Biochemist: How does an antibody complement a surface where arginines, carboxylates and hydrophobic side chains lie close together? That is the problem posed by this DUF433 domain-containing protein from Halobacteria.

The target: MSIIRDDDVLGGEPRIDGTRVGVRHVAARVIGGGQSPAQVADQFDVSLAEVYESLSHYYAHIEEMRELEQENEAAFERLRESSLKPKETVQ

The starting Fv, numbered sequentially along each chain: VH: EVQLVQSGAEVKKPGESLKISCKGSGYSDFSSSVGWVRQMPGKGLEWMGIIRLRRSKIRYSPSFQGQVTISADKSITTAYLQWSSLKASDTAMYYCARLSMSYLEMYWGQGTLVTVSS VL: DIVMTQTPLSSPVTLGQPASISCRSSQSLLNLFLFNEISWLQQRPGQPPRLLIYDIKYRDSGVPDRFSGSGAGTDFTLKISRVEAEDVGVYYCMQSMWNLSTFGGGTKVEIK

Structural biologist: Each patch needs its own chemical partner. The structures and outcomes here are all computed, and no binding has been measured. Each candidate is made from, and compared with, the best design so far, the baseline.

Biochemist: Does heavy p.Arg52Lys with heavy p.Ser100Asp improve predicted binding?

Structural biologist: No, it is predicted to be worse. In the baseline, heavy Arg52 hydrogen-bonds to the backbone of target Asp42, while heavy Ser100 has no consistent contact. The candidate cannot be placed reliably, so the cause is unclear. We keep the starting design.

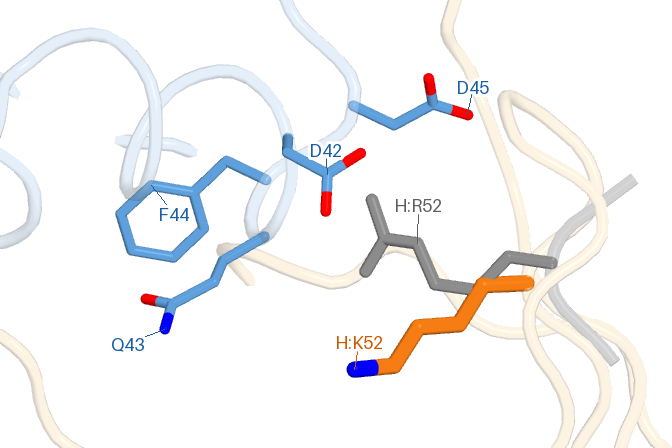
Heavy p.Arg52Lys overlaid on the baseline pose near target Asp42 and Asp45, with the old side chain gray, the new orange and the target blue. In every panel, a dashed line is a polar contact in that particular model; the text goes by what most predictions agree on, which may be fewer bonds.

Biochemist: Good or bad for binding: heavy p.Arg52Thr, p.Arg54Lys and p.Met101Gly?

Structural biologist: Good, by prediction, and this becomes the baseline. Heavy Arg52's backbone bond and heavy Arg54's salt bridge to target Asp45 give way to glancing contacts with Asp45. Heavy Met101 rests against target Thr19, Val21 and Asp45, whereas glycine just brushes Val21 and Phe44. These losses don't explain the gain, though the antibody shifts, perhaps into a better fit.

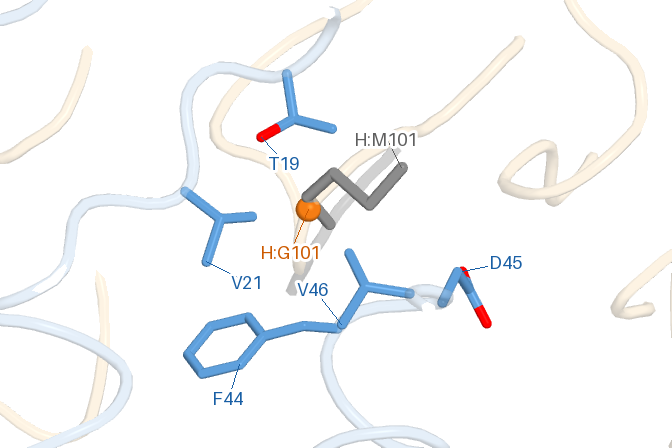
Heavy p.Met101Gly beside target Thr19, Val21 and Phe44.

Biochemist: Is binding better after light p.Asn31Leu and p.Leu34Gly, or not?

Structural biologist: Not. It's predicted to be far worse. Light Asn31 has no regular partner and light Leu34 only grazes target Ala28, yet the candidate has no dependable pose. The pair may support the loop's shape.

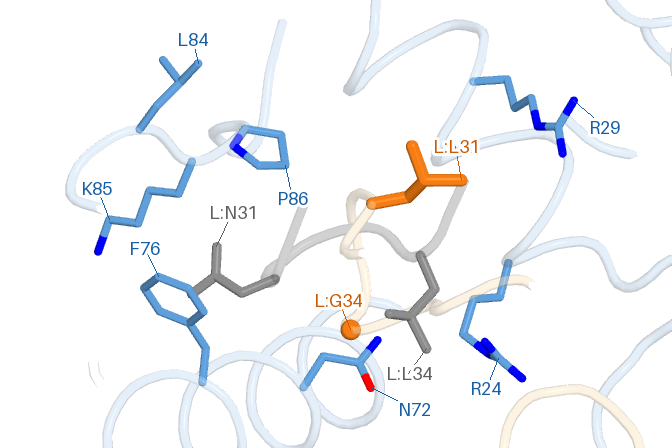
Light p.Asn31Leu and p.Leu34Gly overlaid on the baseline pose near target Arg29 and Phe76.

Biochemist: Do heavy p.Gly101Ile and p.Leu104Val improve binding?

Structural biologist: No, they make modelled binding much worse. Heavy Gly101 skims target Val21 and Phe44, while heavy Leu104 lies against Arg20, Val21 and His25 and makes a backbone hydrogen bond to Arg20. Two beta-branched residues might distort this loop, but there is no reliable pose to check.

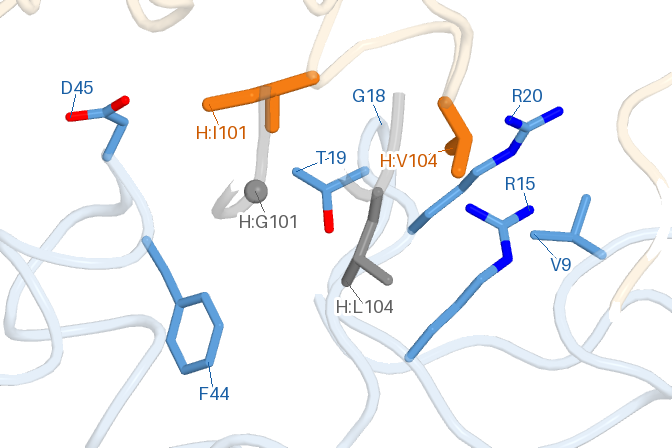
Heavy p.Gly101Ile and p.Leu104Val overlaid on the baseline pose near target Arg20 and Phe44.

Biochemist: Good or bad: light p.Tyr54Gln with p.Asp55Asn?

Structural biologist: Very bad in the prediction, with no convincing placement. Light Tyr54 contacts target Leu10 and Arg20 and hydrogen-bonds to Leu10's backbone. Light Asp55 forms a salt bridge with target Arg24 and a hydrogen bond with His25. The amides supply neither ring nor charge, and either loss could matter.

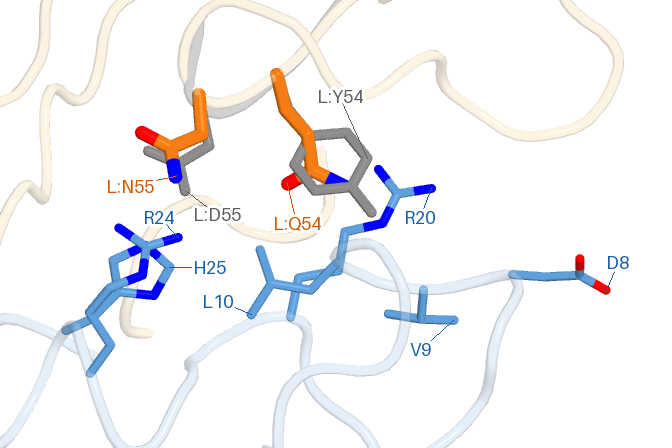
Light p.Tyr54Gln and p.Asp55Asn overlaid on the baseline pose near target Leu10, Arg24 and His25.

Biochemist: Is binding better after heavy p.Arg55Leu and light p.Asp55Tyr?

Structural biologist: No, it's computed to be worse. Two salt bridges disappear: the heavy leucine hardly reaches target Asp42, and the light tyrosine leans on target His25 without pairing with Arg24. In the altered pose, light Leu30 gains target Phe76, but light Tyr54's backbone bond is among the losses. The added packing probably cannot repay the missing charge pairs.

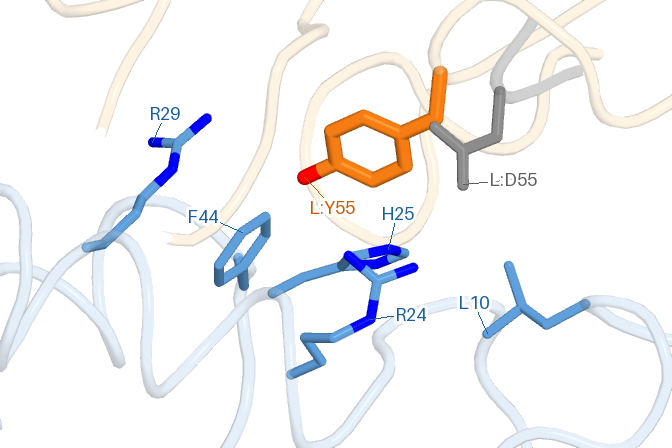
Light p.Asp55Tyr beside target Arg24 and His25.

Biochemist: Do heavy p.Thr52Lys and p.Ser100Asp improve binding?

Structural biologist: Yes, according to the prediction, and both join the baseline. Where threonine only grazes target Asp45, heavy Lys52 forms a salt bridge with it and hydrogen-bonds to the backbones of Asp42 and Gln43. Heavy Asp100, like the serine, has no stable partner. The pose moves, and light Phe35 leaves target Ala28. The same lysine and aspartate fare worse in the starting design, so their value apparently depends on heavy Lys54, Gly101 or both.

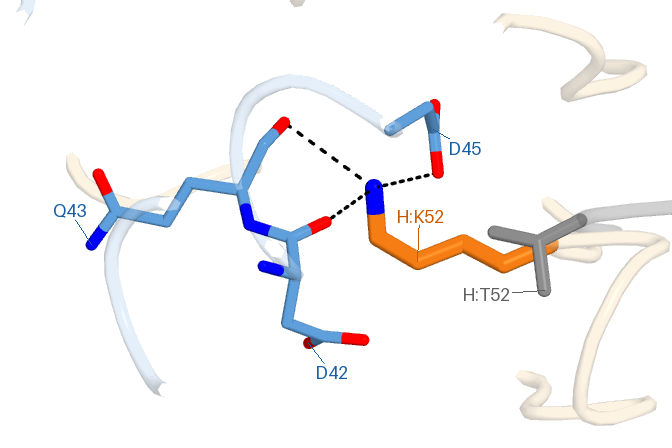
Heavy p.Thr52Lys beside target Asp42, Gln43 and Asp45.

Biochemist: Good or bad: heavy p.Gly101Val with light p.Phe33Asn?

Structural biologist: Bad, with a large predicted loss and no trustworthy pose. Light Phe33 covers target Gly32 and Glu69, and asparagine offers less surface. Valine adds branching where heavy Gly101 skims target Val21 and Phe44. Either could be responsible.

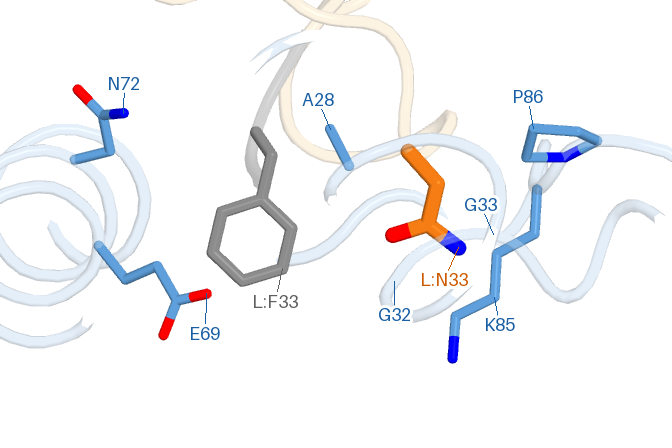
Light p.Phe33Asn overlaid on the baseline pose near target Gly32 and Glu69.

Biochemist: Is binding better after heavy p.Glu105Pro and light p.Leu32Asn, or not?

Structural biologist: Not. It's expected to be far worse. Heavy Glu105 sits against target Arg20 and light Leu32 against target Glu73, and neither replacement holds a contact. The antibody moves, gaining a salt bridge from light Lys57 to target Glu71 but losing hydrogen bonds from heavy Ser33 and Lys52 to the acidic patch. That looks like a poor trade.

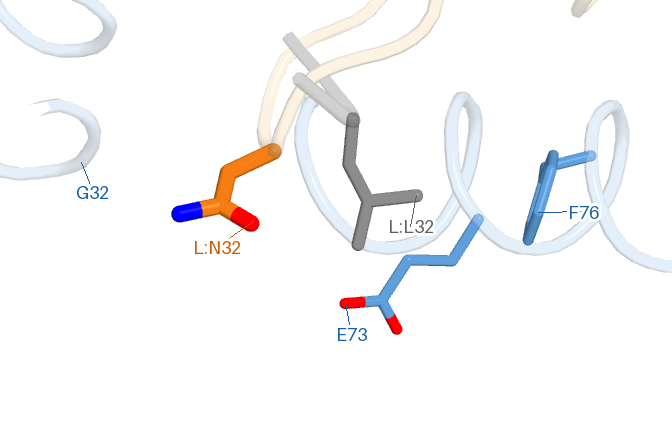
Light p.Leu32Asn beside target Glu73 and Phe76.

Biochemist: Do light p.Leu32His, p.Glu37Tyr and p.Tyr54Ser improve binding?

Structural biologist: No, predicted binding falls sharply. They remove the leucine touching target Glu73, the carboxylate paired with target Arg29, and the ring against target Leu10 and Arg20. The new placement is uncertain, and the three effects can't be separated.

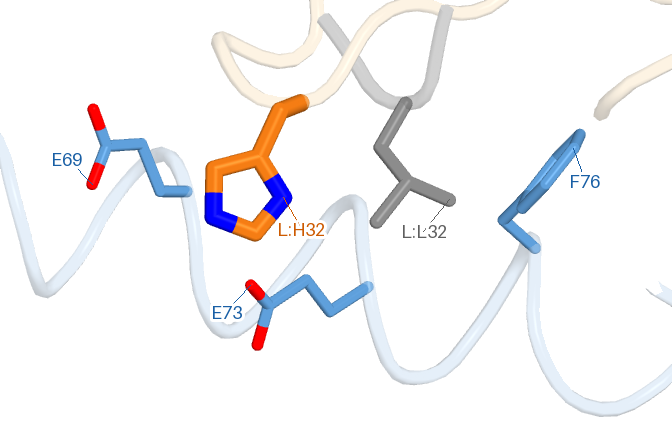
Light p.Leu32His overlaid on the baseline pose near target Glu69, Glu73 and Phe76.

Biochemist: Good or bad: light p.Asn36Asp with p.Tyr54Phe?

Structural biologist: Bad, as modelled. Light Asp36 gains a salt bridge to target Arg29 and contact with His25, where asparagine has no lasting partner. Light Phe54 still lies against target Leu10 and Arg20 but, lacking the hydroxyl, loses the bond to Leu10's backbone. The pose also changes, costing hydrogen bonds from heavy Ser33 and Lys52. Together these losses seem to outweigh the new bridge.

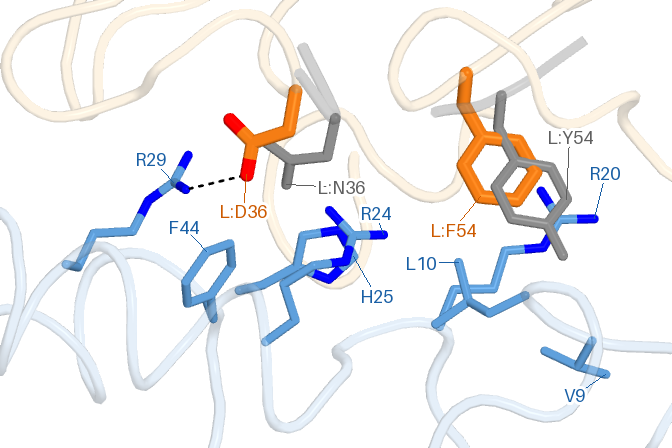
Light p.Asn36Asp and p.Tyr54Phe beside target Leu10, Arg20 and Arg29.

Biochemist: Is binding better after light p.Tyr58Leu and p.Trp98Lys?

Structural biologist: No, it's predicted to be much worse, with no settled pose. Light Tyr58 rests on target Leu10 and Gly11 and hydrogen-bonds to Glu13, a bond leucine's side chain cannot make. Light Trp98 has no persistent contact in this baseline, so I suspect the lost tyrosine, without ruling out the lysine.

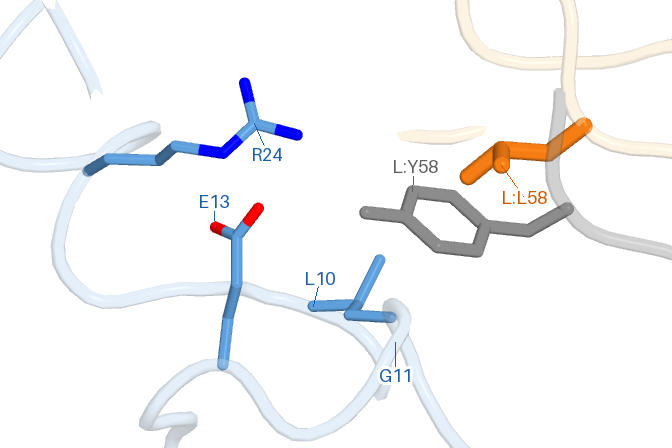
Light p.Tyr58Leu overlaid on the baseline pose near target Leu10, Gly11 and Glu13.

Biochemist: Do heavy p.Ser102Asn and p.Met106Asp improve binding?

Structural biologist: Yes, modelled binding improves, and both enter the baseline. Heavy Ser102 touches target Phe44, whereas the longer asparagine hydrogen-bonds to the backbones of Asp42 and Gln43. Heavy Met106 has no regular contact, and aspartate just reaches target Arg20, where its charge may help. As the pose adjusts, heavy Lys52 gives up its backbone bonds while heavy Lys54 and Arg55 gain others, to target Asp45 and Ala41 respectively. Neither replacement can be credited alone.

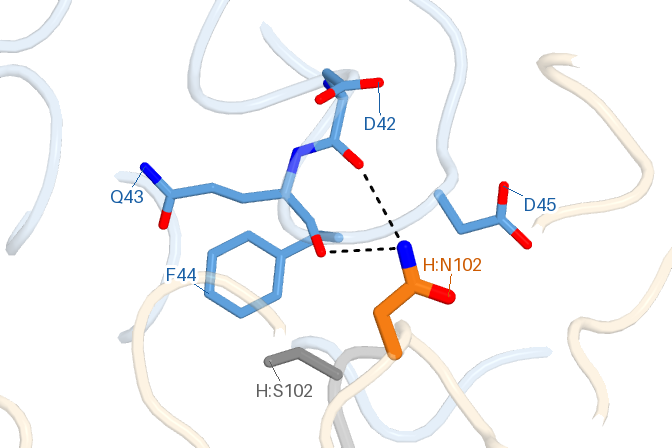
Heavy p.Ser102Asn beside target Asp42, Gln43 and Phe44.

Biochemist: Good or bad: light p.Asp55Leu with p.Asn99Asp?

Structural biologist: Very bad, by prediction, leaving no credible pose. Leucine cannot reproduce light Asp55's salt bridge to target Arg24 or its hydrogen bond to His25. Light Asn99 bonds to the backbone of target Gln43, and aspartate would swap a hydrogen-bond donor for negative charge beside an acidic patch. Both plausibly hurt.

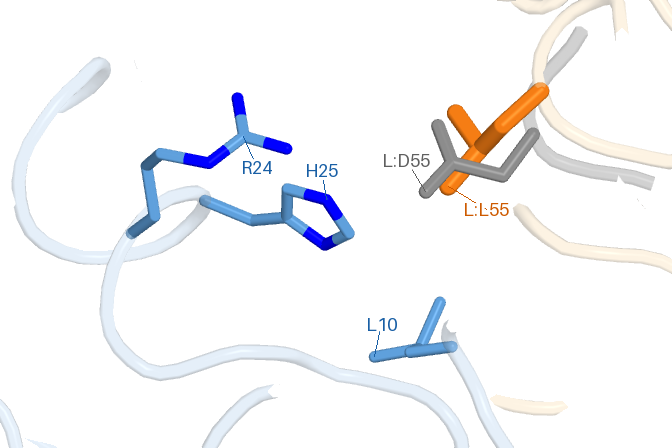
Light p.Asp55Leu overlaid on the baseline pose near target Leu10, Arg24 and His25.

Biochemist: Is binding better after heavy p.Phe30Arg and light p.Leu32Phe, or not?

Structural biologist: Not. It's computed to be far worse. Neither original residue has a consistent contact in this baseline. Heavy Arg30 gains target Thr19 and a salt bridge to Glu50, and light Phe32 settles against target Ala28 and Gly32. However, heavy Lys54 and Arg55 lose their bonds to the backbones of target Asp45 and Ala41, which may cost more than the new contacts provide.

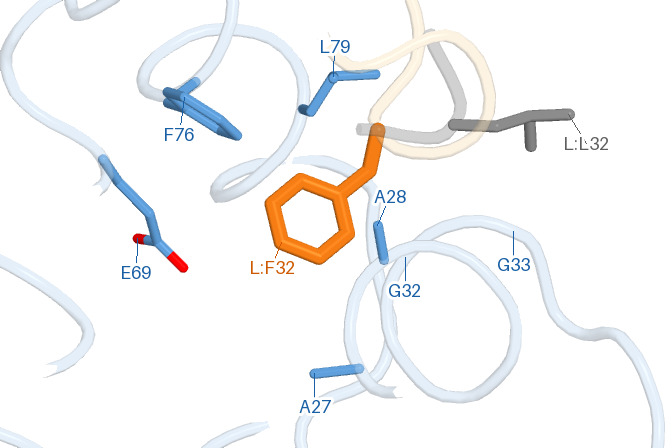
Light p.Leu32Phe beside target Ala28 and Gly32.

Biochemist: Which design comes out best overall?

Structural biologist: The one carrying heavy p.Arg52Lys, p.Arg54Lys, p.Ser100Asp, p.Met101Gly, p.Ser102Asn and p.Met106Asp, with the light chain unchanged. It is predicted to be far better than the start, and its interface is modelled with confidence.

Its sequence: VH: EVQLVQSGAEVKKPGESLKISCKGSGYSDFSSSVGWVRQMPGKGLEWMGIIKLKRSKIRYSPSFQGQVTISADKSITTAYLQWSSLKASDTAMYYCARLDGNYLEDYWGQGTLVTVSS VL: DIVMTQTPLSSPVTLGQPASISCRSSQSLLNLFLFNEISWLQQRPGQPPRLLIYDIKYRDSGVPDRFSGSGAGTDFTLKISRVEAEDVGVYYCMQSMWNLSTFGGGTKVEIK

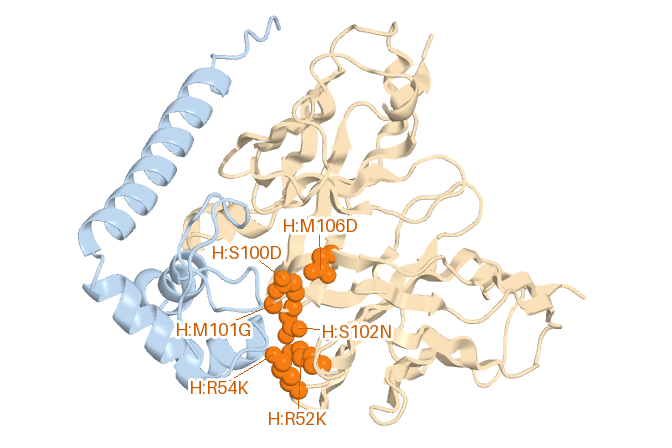
The whole final complex, with the target pale blue, the binder pale orange and side chains that differ from the start as orange spheres.

Biochemist: So what does this target want from a binder?

Structural biologist: Around target Asp42 and Asp45, the predictions favor positive charges and hydrogen-bond donors: heavy Lys52, Lys54, Arg55, Lys57, Ser33 and Asn102, with light Asn99 at neighboring Gln43. Heavy Asp100, Tyr103 and Leu104 gather around target Arg20, in a loop that seems to suit glycine at heavy 101.

For target Arg29, Arg24 and Arg20, they favor carboxylates at light Glu37, Asp55 and Asp60 respectively. Light Tyr54 and Tyr58 offer both rings and hydroxyls around target Leu10, and light Phe33 provides a broad face against target Gly32.

They argue against neutralizing light Asp55, giving up those aromatics or putting beta-branched residues at heavy 101, though each warning comes from combined replacements. They also favor preserving the hydrogen bonds around the acidic patch over adding a salt bridge elsewhere.